A tryptophan on a strand of the target, a PIG-L family deacetylase, lies within this nanobody's binding site, along with loops and glutamate-rich helices. All structures and binding effects here are computed predictions, not experimental findings.

Target sequence: MLPIPDLMEARNVLVVAPHPDDAEIAAGGTIALLAEKGAKITYAMVTDGSRGGLQPGISEAQMASIRRAEQEQAGKVLGVADIVWLGFQDTEVPQAEIVREPLISLIREIQPDFVITLDPWLPYEAHPDHRRTSMAAVEACLFAGLPMIQPEDLEHGLAPWQVTGIALALSAKPNTFIGIDSSWDKKVQALRCHKSQFPDPVWNMFYPMILAKSEEYGRRANAKTGEAFKVLTTTHLHVMPDTWQA

Starting nanobody: QVKLEESGGGLVQAGGSLRLSCAASERVFRIYNMAWFRQAPGAEREFVAVILPNAGSTYYADSVKGRFTISRDNAKVTVYLQMNNLKREDTAVYFCAVVPYFSSNGGPIRAAYWGQGTQVTVSS

Predicted structure:
């Protein structure tokens, strides 16, 4: 079976997330660890979460402004170097072939050795923004190394780029478990930056759930708390019948 | 095919106003961030303003905040730049652009497609 690369050796990481808070939920502990080890972390936020408000009287534009600021603060807590916004509409992310266009160019610009995103094959994931974003990110990794795909990028100095690995968070079949005991407090602090999404009543229901899942993953990482990923290469993602077992 | 057509440039006295227009294809208009850049003689092209496709969120360069307004008309498939209180330093060729992504913390803002540009000249 093809070897998987080591996520914790990554030095230049692009995290592709559908909405503000998704990266912190899925991988905040691991992101903080990578940043502590000197990795450059860039977020690609596909939407600004403008439709995530429950308060009457707040416009989509106002909610987008709030959530952009919350995401920036959460990124600072985790040591994220830059947040890049793609500008797609919350709840209306288009099909993957559209979203991957800017992602291919962004991969070629940033030249990440790892991309982190959500697992596009997670069963029962109903939110189309999650499925479409994560599928676009995986397709962009597959295609960014191909010189005949988006050849106009070269006019802007963006040459083909092959990532070393892709880490799929919230996977039903993870192959990589990262202990996050030393970064757990940063993950929680970053999550709490999303005040519009985690007011106290919501937080009180949410926190026990993420702690319990983190303890489950932690046991697989010989730690109290953990995060889990399916880590693959682009070779795993093309005509390889055994990748589901990797 | 992406085609961007700017119009509305011209000569205007300092303190005056102009409105620039940019027509785009329907797909581009609905999906991508639309932006204005400008290039003064002998200078590099610089970001002016960006508008997101659906919610209409906007972001402006510091040099134009409070004076310029980017807007969109979905029915006409057109992005506008309303420029008020024009100054001599606003003299430039203004370009409409598609911006697939942008950094909110002052990092690079990158255009994928450009219009041909429209000249704005501010006289004293």
């Amino acid at each position: 079976m093809l070897p998987i690369p080591d996520l914790m050796e990554a030095r230049n990481v692009l995290v592709v997330a559908p909405h503000p808070d998704d990266a912190e939920i899925a991988a905040g502990g691991t992101i903080a660890l990578l940043a502590e080890k000197g990795a450059k972390i860039t977020y690609a936020m596909v939407t600004d979460g403008s439709r995530g408000g429950l308060q009457p009287g707040i416009s989509e534009a106002q909610m987008a402004s709030i959530r952009r600021a919350e995401q920036e603060q959460a990124g600072k807590v985790l040591g994220v170097a830059d947040i890049v916004w793609l500008g797609f509409q919350d709840t209306e992310v288009p099909q993957a072939e559209i979203v991957r266009e800017p992602l291919i160019s962004l991969i070629r610009e940033i030249q990440p050795d790892f991309v982190i995103t959500l697992d596009p094959w997670l069963p029962y994931e109903a939110h189309p923004d999650h499925r479409r974003t994560s599928m676009a990110a995986v397709e962009a990794c597959l295609f960014a190394g191909l010189p005949m795909i988006q050849p106009e990028d070269l006019e802007h100095g963006l040459a083909p780029w092959q990532v070393t690995g892709i880490a799929l968070a919230l996977s039903a079949k993870p192959n990589t478990f990262i202990g996050i005991d030393s970064s757990w407090d940063k993950k929680v602090q970053a999550l709490r930056c999303h005040k519009s999404q985690f007011p106290d009543p919501v937080w009180n229901m949410f926190y026990p759930m993420i702690l319990a899942k983190s303890e489950e993953y932690g046991r697989r990482a010989n730690a109290k708390t953990g995060e889990a990923f399916k880590v693959l290469t682009t070779t795993h993602l093309h005509v390889m019948p055994d990748t589901w077992q990797a | 095919q992406v085609k961007l057509e700017e119009s509305g440039g011209g000569l205007v006295q300092a303190g005056g106003s102009l409105r620039l227009s940019c027509a785009a294809s329907e797909r581009v208009f609905r999906i991508y961030n639309m932006a204005w850049f400008r290039q003064a003689p002998g200078a590099e092209r610089e970001f002016v303003a960006v508008i997101l496709p659906n919610a209409g969120s906007t972001y402006y360069a510091d040099s134009v905040k409070g004076r310029f307004t980017i807007s969109r008309d979905n029915a006409k498939v057109t992005v506008y730049l309303q420029m008020n209180n024009l100054k001599r330093e606003d003299t430039a060729v203004y370009f409409c652009a598609v911006v697939p992504y942008f950094s909110s913390n002052g990092g690079p803002i990158r255009a994928a497609y450009w219009g041909q540009g429209t000249q704005v000249t501010v006289s004293s």

Numbering runs sequentially along each chain, not by an antibody scheme. Edits always alter the binder, whose binding loops are CDR1, CDR2 and CDR3.

## Round 1

In CDR2, P53 rests against target G87; in CDR3, G106 has no lasting contact. Do P53R and G106R enhance affinity over the starting design?

Prediction: Yes, and both carry forward. R53 adds packing on target F88 and a hydrogen bond to the L86 backbone. R106 finds no steady partner, so R53's longer reach is the likelier cause, though neither edit is tested alone.

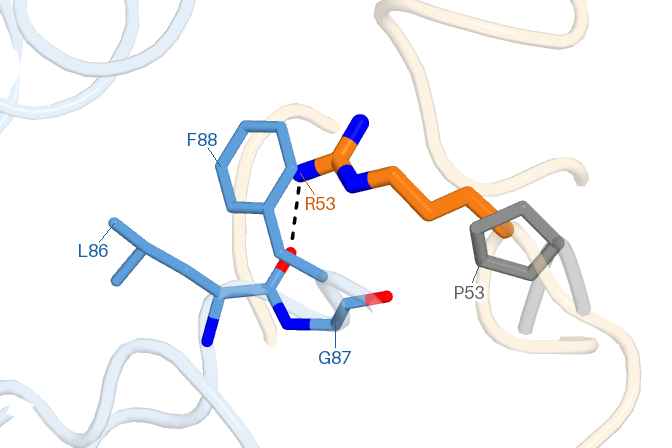
P53R beside target L86, G87 and F88, with the old side chain gray, the new orange and target residues blue. Dashes in these pictures mark polar contacts in a single prediction; the text follows the consensus of the predictions, so the two can differ.

## Round 2

Binder N33 and F102 hydrogen-bond to the target backbone at L86 and W85, respectively. Do N33E and F102T strengthen or weaken binding?

Prediction: Neither; it stays about the same, and the edits are dropped. Both positions lose contact and the nanobody sits differently, which may offset the lost bonds.

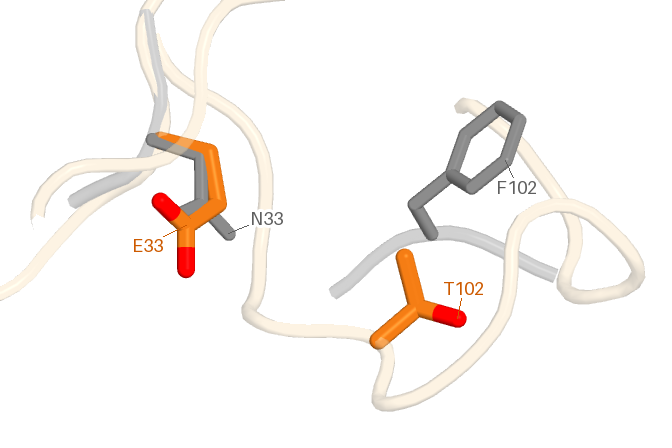
F102T and N33E, with the old binder laid onto the new pose.

## Round 3

Binder S57 hydrogen-bonds to target D48 and R68, and binder S103 to target D82. What's the binding outcome of S57D and S103L?

Prediction: A reduction. D57 forms a salt bridge with target R68 but brings negative charge close to D48, while L103 trades its hydrogen bond for packing on target V84. Either could be costly.

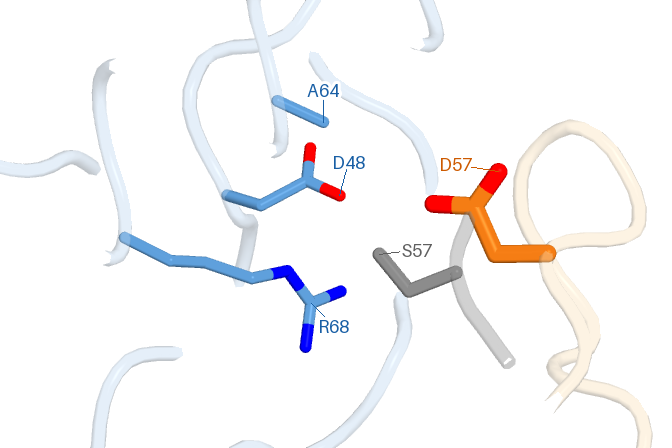
S57D near target D48, A64 and R68.

## Round 4

Binder G56 grazes target A61 and A64. Binder Y101 nestles among target V84, L86, P102, S105 and L106 and hydrogen-bonds to E109. G56E and Y101I: keep or toss?

Prediction: Toss; binding worsens greatly, and no reliable pose emerges. Branched isoleucine may fit the tyrosine's pocket poorly, and glutamate may be unwelcome on this acidic surface.

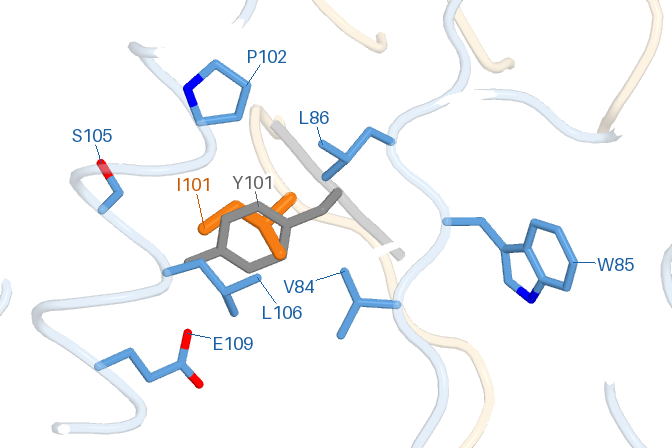
Y101I amid target V84, L86, P102, L106 and E109.

## Round 5

Binder R27 brushes target E101, binder Y101 fills its pocket, and binder R110 leans on target L158. Are R27Q, Y101G and R110K together enhancing, neutral or detrimental?

Prediction: Neutral, so none is kept. Q27 loses contact and G101 nearly vacates the pocket, but K110 adds hydrogen bonds with target E109 and H156. These may compensate; in this combination, at least, the tyrosine is dispensable.

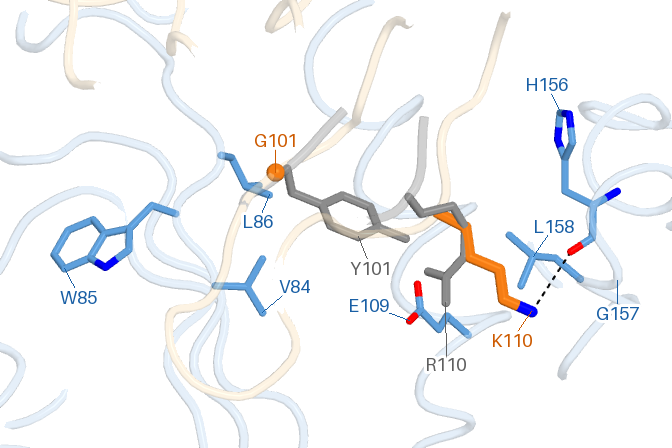
Y101G and R110K with target V84, L86, E109, H156 and L158.

## Round 6

Binder I31 skims target I98 and E101, binder S57 bonds to target D48 and R68, and binder Y101 occupies its pocket. Do I31S, S57D and Y101I enhance affinity over the best design so far?

Prediction: No, it is greatly diminished, with no dependable pose. Charge repulsion at position 57 and an ill-fitting isoleucine are plausible causes.

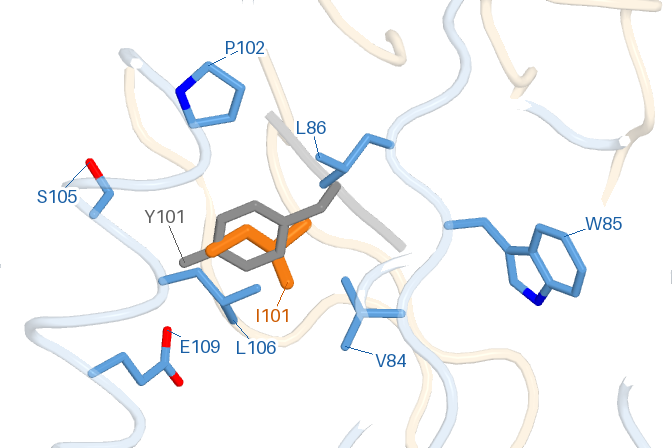
Y101I facing target V84, L86, S105 and E109.

## Round 7

Binder R53 lies along target L86 to F88, binder Y101 sits in its pocket, and binder N105 bonds to target A81 and D82. Do R53Y, Y101V and N105G strengthen or weaken binding?

Prediction: They weaken it sharply. The nanobody cannot be placed with confidence, perhaps because several footholds change at once.

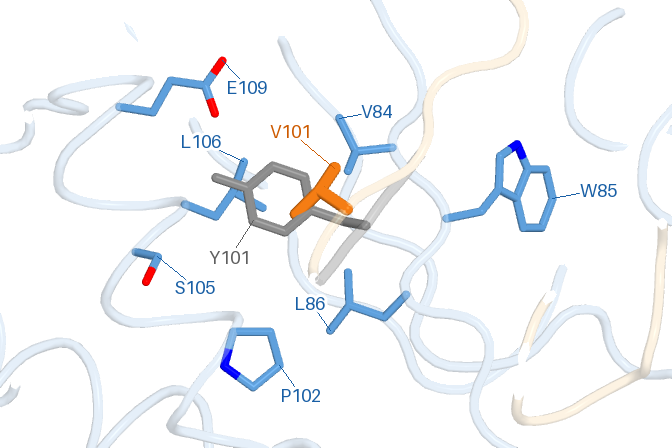
Y101V, laid onto the earlier pose, near target V84, L86 and E109.

## Round 8

Binder G56 scarcely reaches target A61 and A64, while the backbone of binder A112 bonds to target H156. What's the binding outcome of G56V and A112K?

Prediction: An improvement, and both carry forward. V56 settles against target A61. K112 retains the backbone bond and adds salt bridges to target E101 and E152. Closer packing and complementary charge may both help.

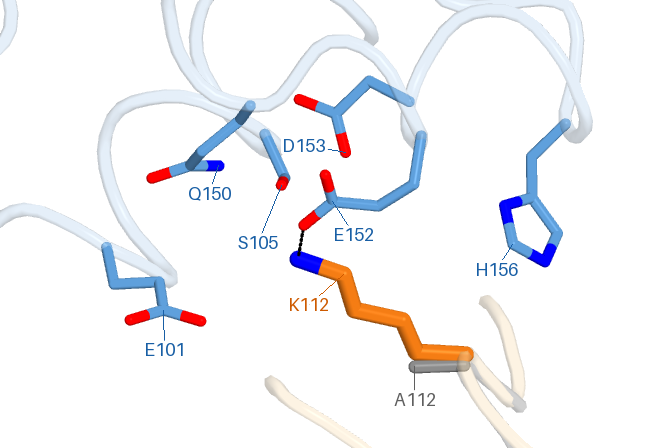
A112K with target E101, E152 and H156.

## Round 9

Binder R30 touches target I98, and binder R53 touches target G87 and F88. Binder N54 bonds to target D48 and G87 and rests on Q89. R30F, R53Y and N54Y: keep or toss?

Prediction: Toss; binding is far worse. F30 loses contact, Y53 packs much as arginine does, and Y54 retains only target Q89. Losing asparagine's hydrogen bonds probably contributes.

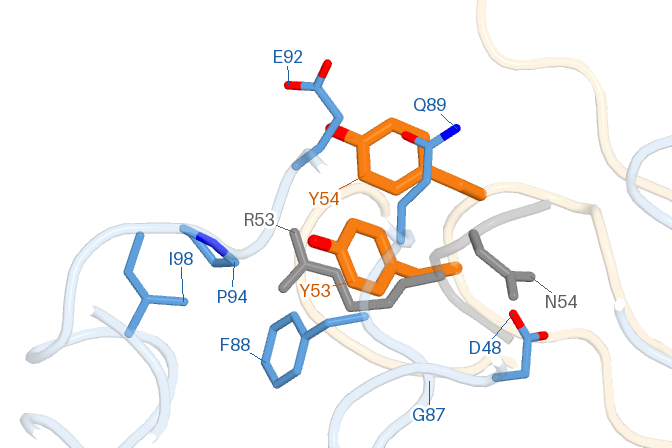
N54Y and R53Y beside target D48, G87, F88 and Q89.

## Round 10

Binder R53 lies against target G87 and F88, and binder S57 bonds to target D48. Are R53F and S57V enhancing, neutral or detrimental?

Prediction: Strongly detrimental. F53 extends its packing to target Q89 and V57 meets target R68, but the D48 bond disappears. Nonpolar contact seems a poor substitute for charge and hydrogen bonding here.

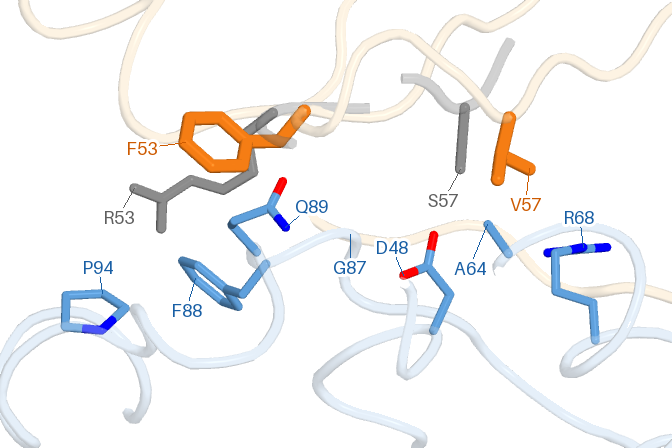
R53F and S57V with target D48, R68, F88 and Q89.

## Round 11

Binder L52 touches target G87, binder S104 bonds to target E72, and binder N105 now only brushes target A81 and D82. Do L52A, S104T and N105T enhance affinity?

Prediction: Yes, and all carry forward. A52 still touches target G87. T104 hydrogen-bonds to target E72, W85 and the I83 backbone while packing against R68 and W85. T105 bonds to target D82 and I83 and packs against E72 and I83. Threonine probably suits this strand by offering both a hydroxyl and a methyl group.

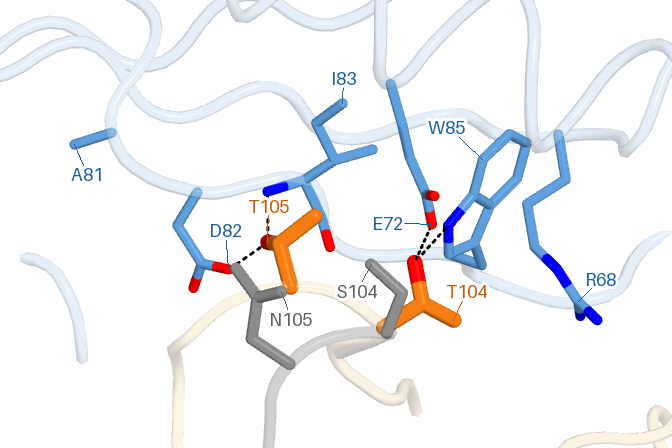
S104T and N105T against target R68, E72, D82, I83 and W85.

## Round 12

Binder V56 rests on target E60 and A61, and binder Y101 spans its pocket to target E109. Do V56Y and Y101L strengthen or weaken binding?

Prediction: They weaken it greatly. Y56 gains hydrogen bonds to target S50 and Q89, but L101 loses target P102, S105 and E109, and binder T104 releases target I83 and W85. The disturbance to CDR3 likely outweighs the gains.

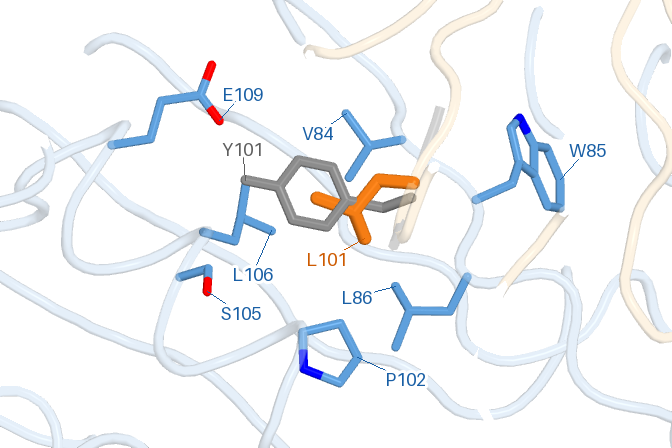
Y101L among target V84, L86, L106 and E109.

## Round 13

Binder A52 touches target G87, binder Y101 holds its pocket, and binder G107 bonds through its backbone to target D82. What's the binding outcome of A52R, Y101T and G107S?

Prediction: A large reduction. R52 pairs with target D48 but approaches the like-charged R68, T101 keeps only target L86, and S107 loses contact. Repulsion and lost contacts may share the blame.

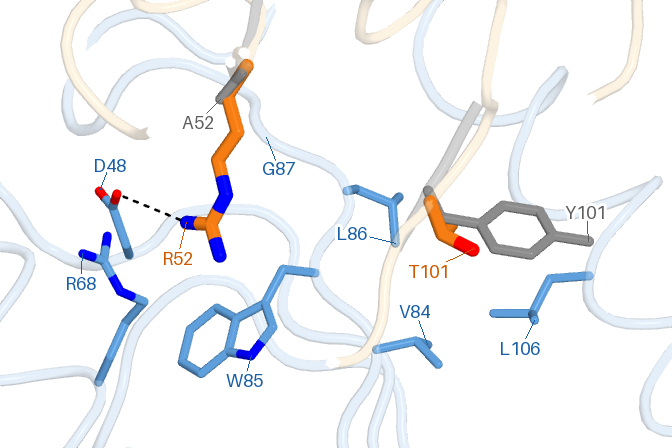
Y101T and A52R with target D48, R68, L86 and G87.

## Round 14

Binder S103 bonds to target D82, and binder T104 to target E72, I83 and W85. S103G and T104I: keep or toss?

Prediction: Toss; binding worsens. G103 merely skims the strand. I104 preserves packing and the backbone bond but loses the hydrogen bonds to target E72 and W85, suggesting that one or both hydroxyls matter.

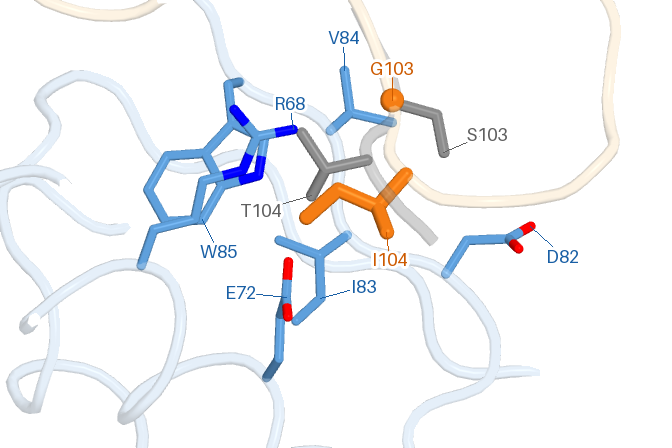
T104I and S103G near target E72, D82, I83 and W85.

## Round 15

Binder F102 packs against target W85 and pairs with its backbone, while binder G107 bonds to target D82. Are F102V and G107E enhancing, neutral or detrimental?

Prediction: Detrimental. V102 keeps only the backbone bond, and E107 has no stable partner. The missing ring may matter, as may glycine's flexibility.

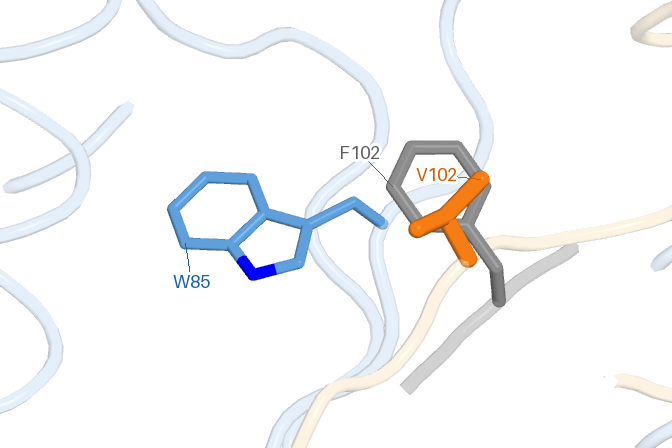
F102V beside target W85.

## Round 16

Binder Y59 leans on target R68, binder P100 on target P102, and binder T105 engages target E72, D82 and I83. Do Y59F, P100T and T105V enhance affinity over the best design so far?

Prediction: No, it is diminished. T100 maintains its contact, but F59 and V105 both disengage, possibly because each lacks a hydroxyl.

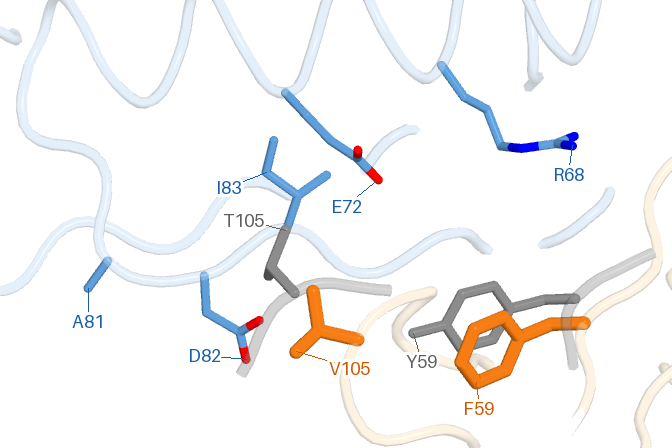
T105V and Y59F with target R68, E72, D82 and I83.

## Round 17

Binder A52 meets target G87, and binder Y59 meets target R68. Do A52N and Y59G strengthen or weaken binding?

Prediction: They weaken it severely. N52 still touches target G87, but G59 loses contact, and binder N54 and T58 shed bonds to target D48, G87 and R68. The edits may unseat CDR2.

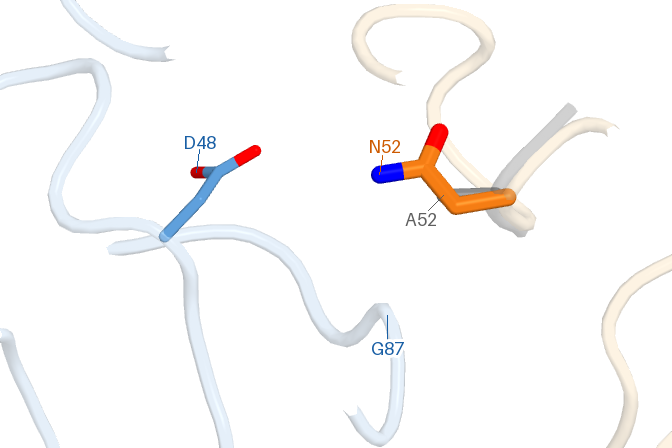
A52N near target D48 and G87.

## What does this target want from a binder?

The best design overall comes from round 11 and carries L52A, P53R, G56V, S104T, N105T, G106R and A112K. It is predicted to bind far better than the start, with a confidently modelled interface.

Final nanobody: QVKLEESGGGLVQAGGSLRLSCAASERVFRIYNMAWFRQAPGAEREFVAVIARNAVSTYYADSVKGRFTISRDNAKVTVYLQMNNLKREDTAVYFCAVVPYFSTTRGPIRAKYWGQGTQVTVSS

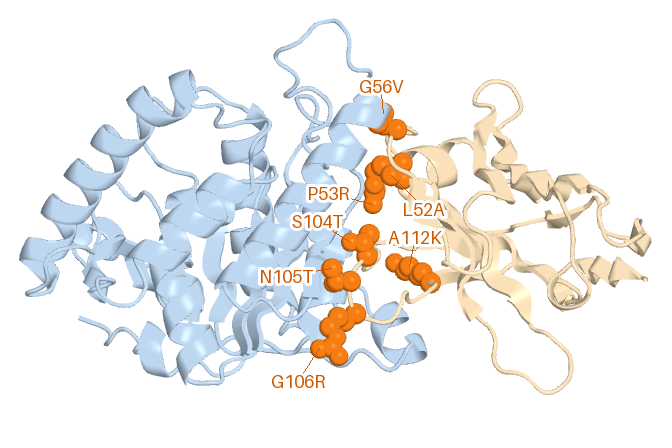
The final complex, with the target pale blue, the binder pale orange and changed side chains as orange spheres.

The predictions favor a CDR3 that follows the target strand from D82 to W85, with phenylalanine at binder position 102, small hydroxyl side chains at 103 to 105 and glycine at 107. Binder Y101 suits the neighboring, largely nonpolar pocket. Every variant with a branched replacement fares far worse, although one with glycine holds level. Lysine at binder position 112 complements target E101 and E152.

In CDR2, they favor a small residue at 52, arginine at 53, hydrogen-bond donors at 54 and 57 for target D48, a compact nonpolar group at 56, and tyrosine at 59 against target R68.

They argue against placing like charges beside target D48 or R68, and against trading hydrogen bonds for bulk. Because the edits come in groups, each single-position preference remains an inference.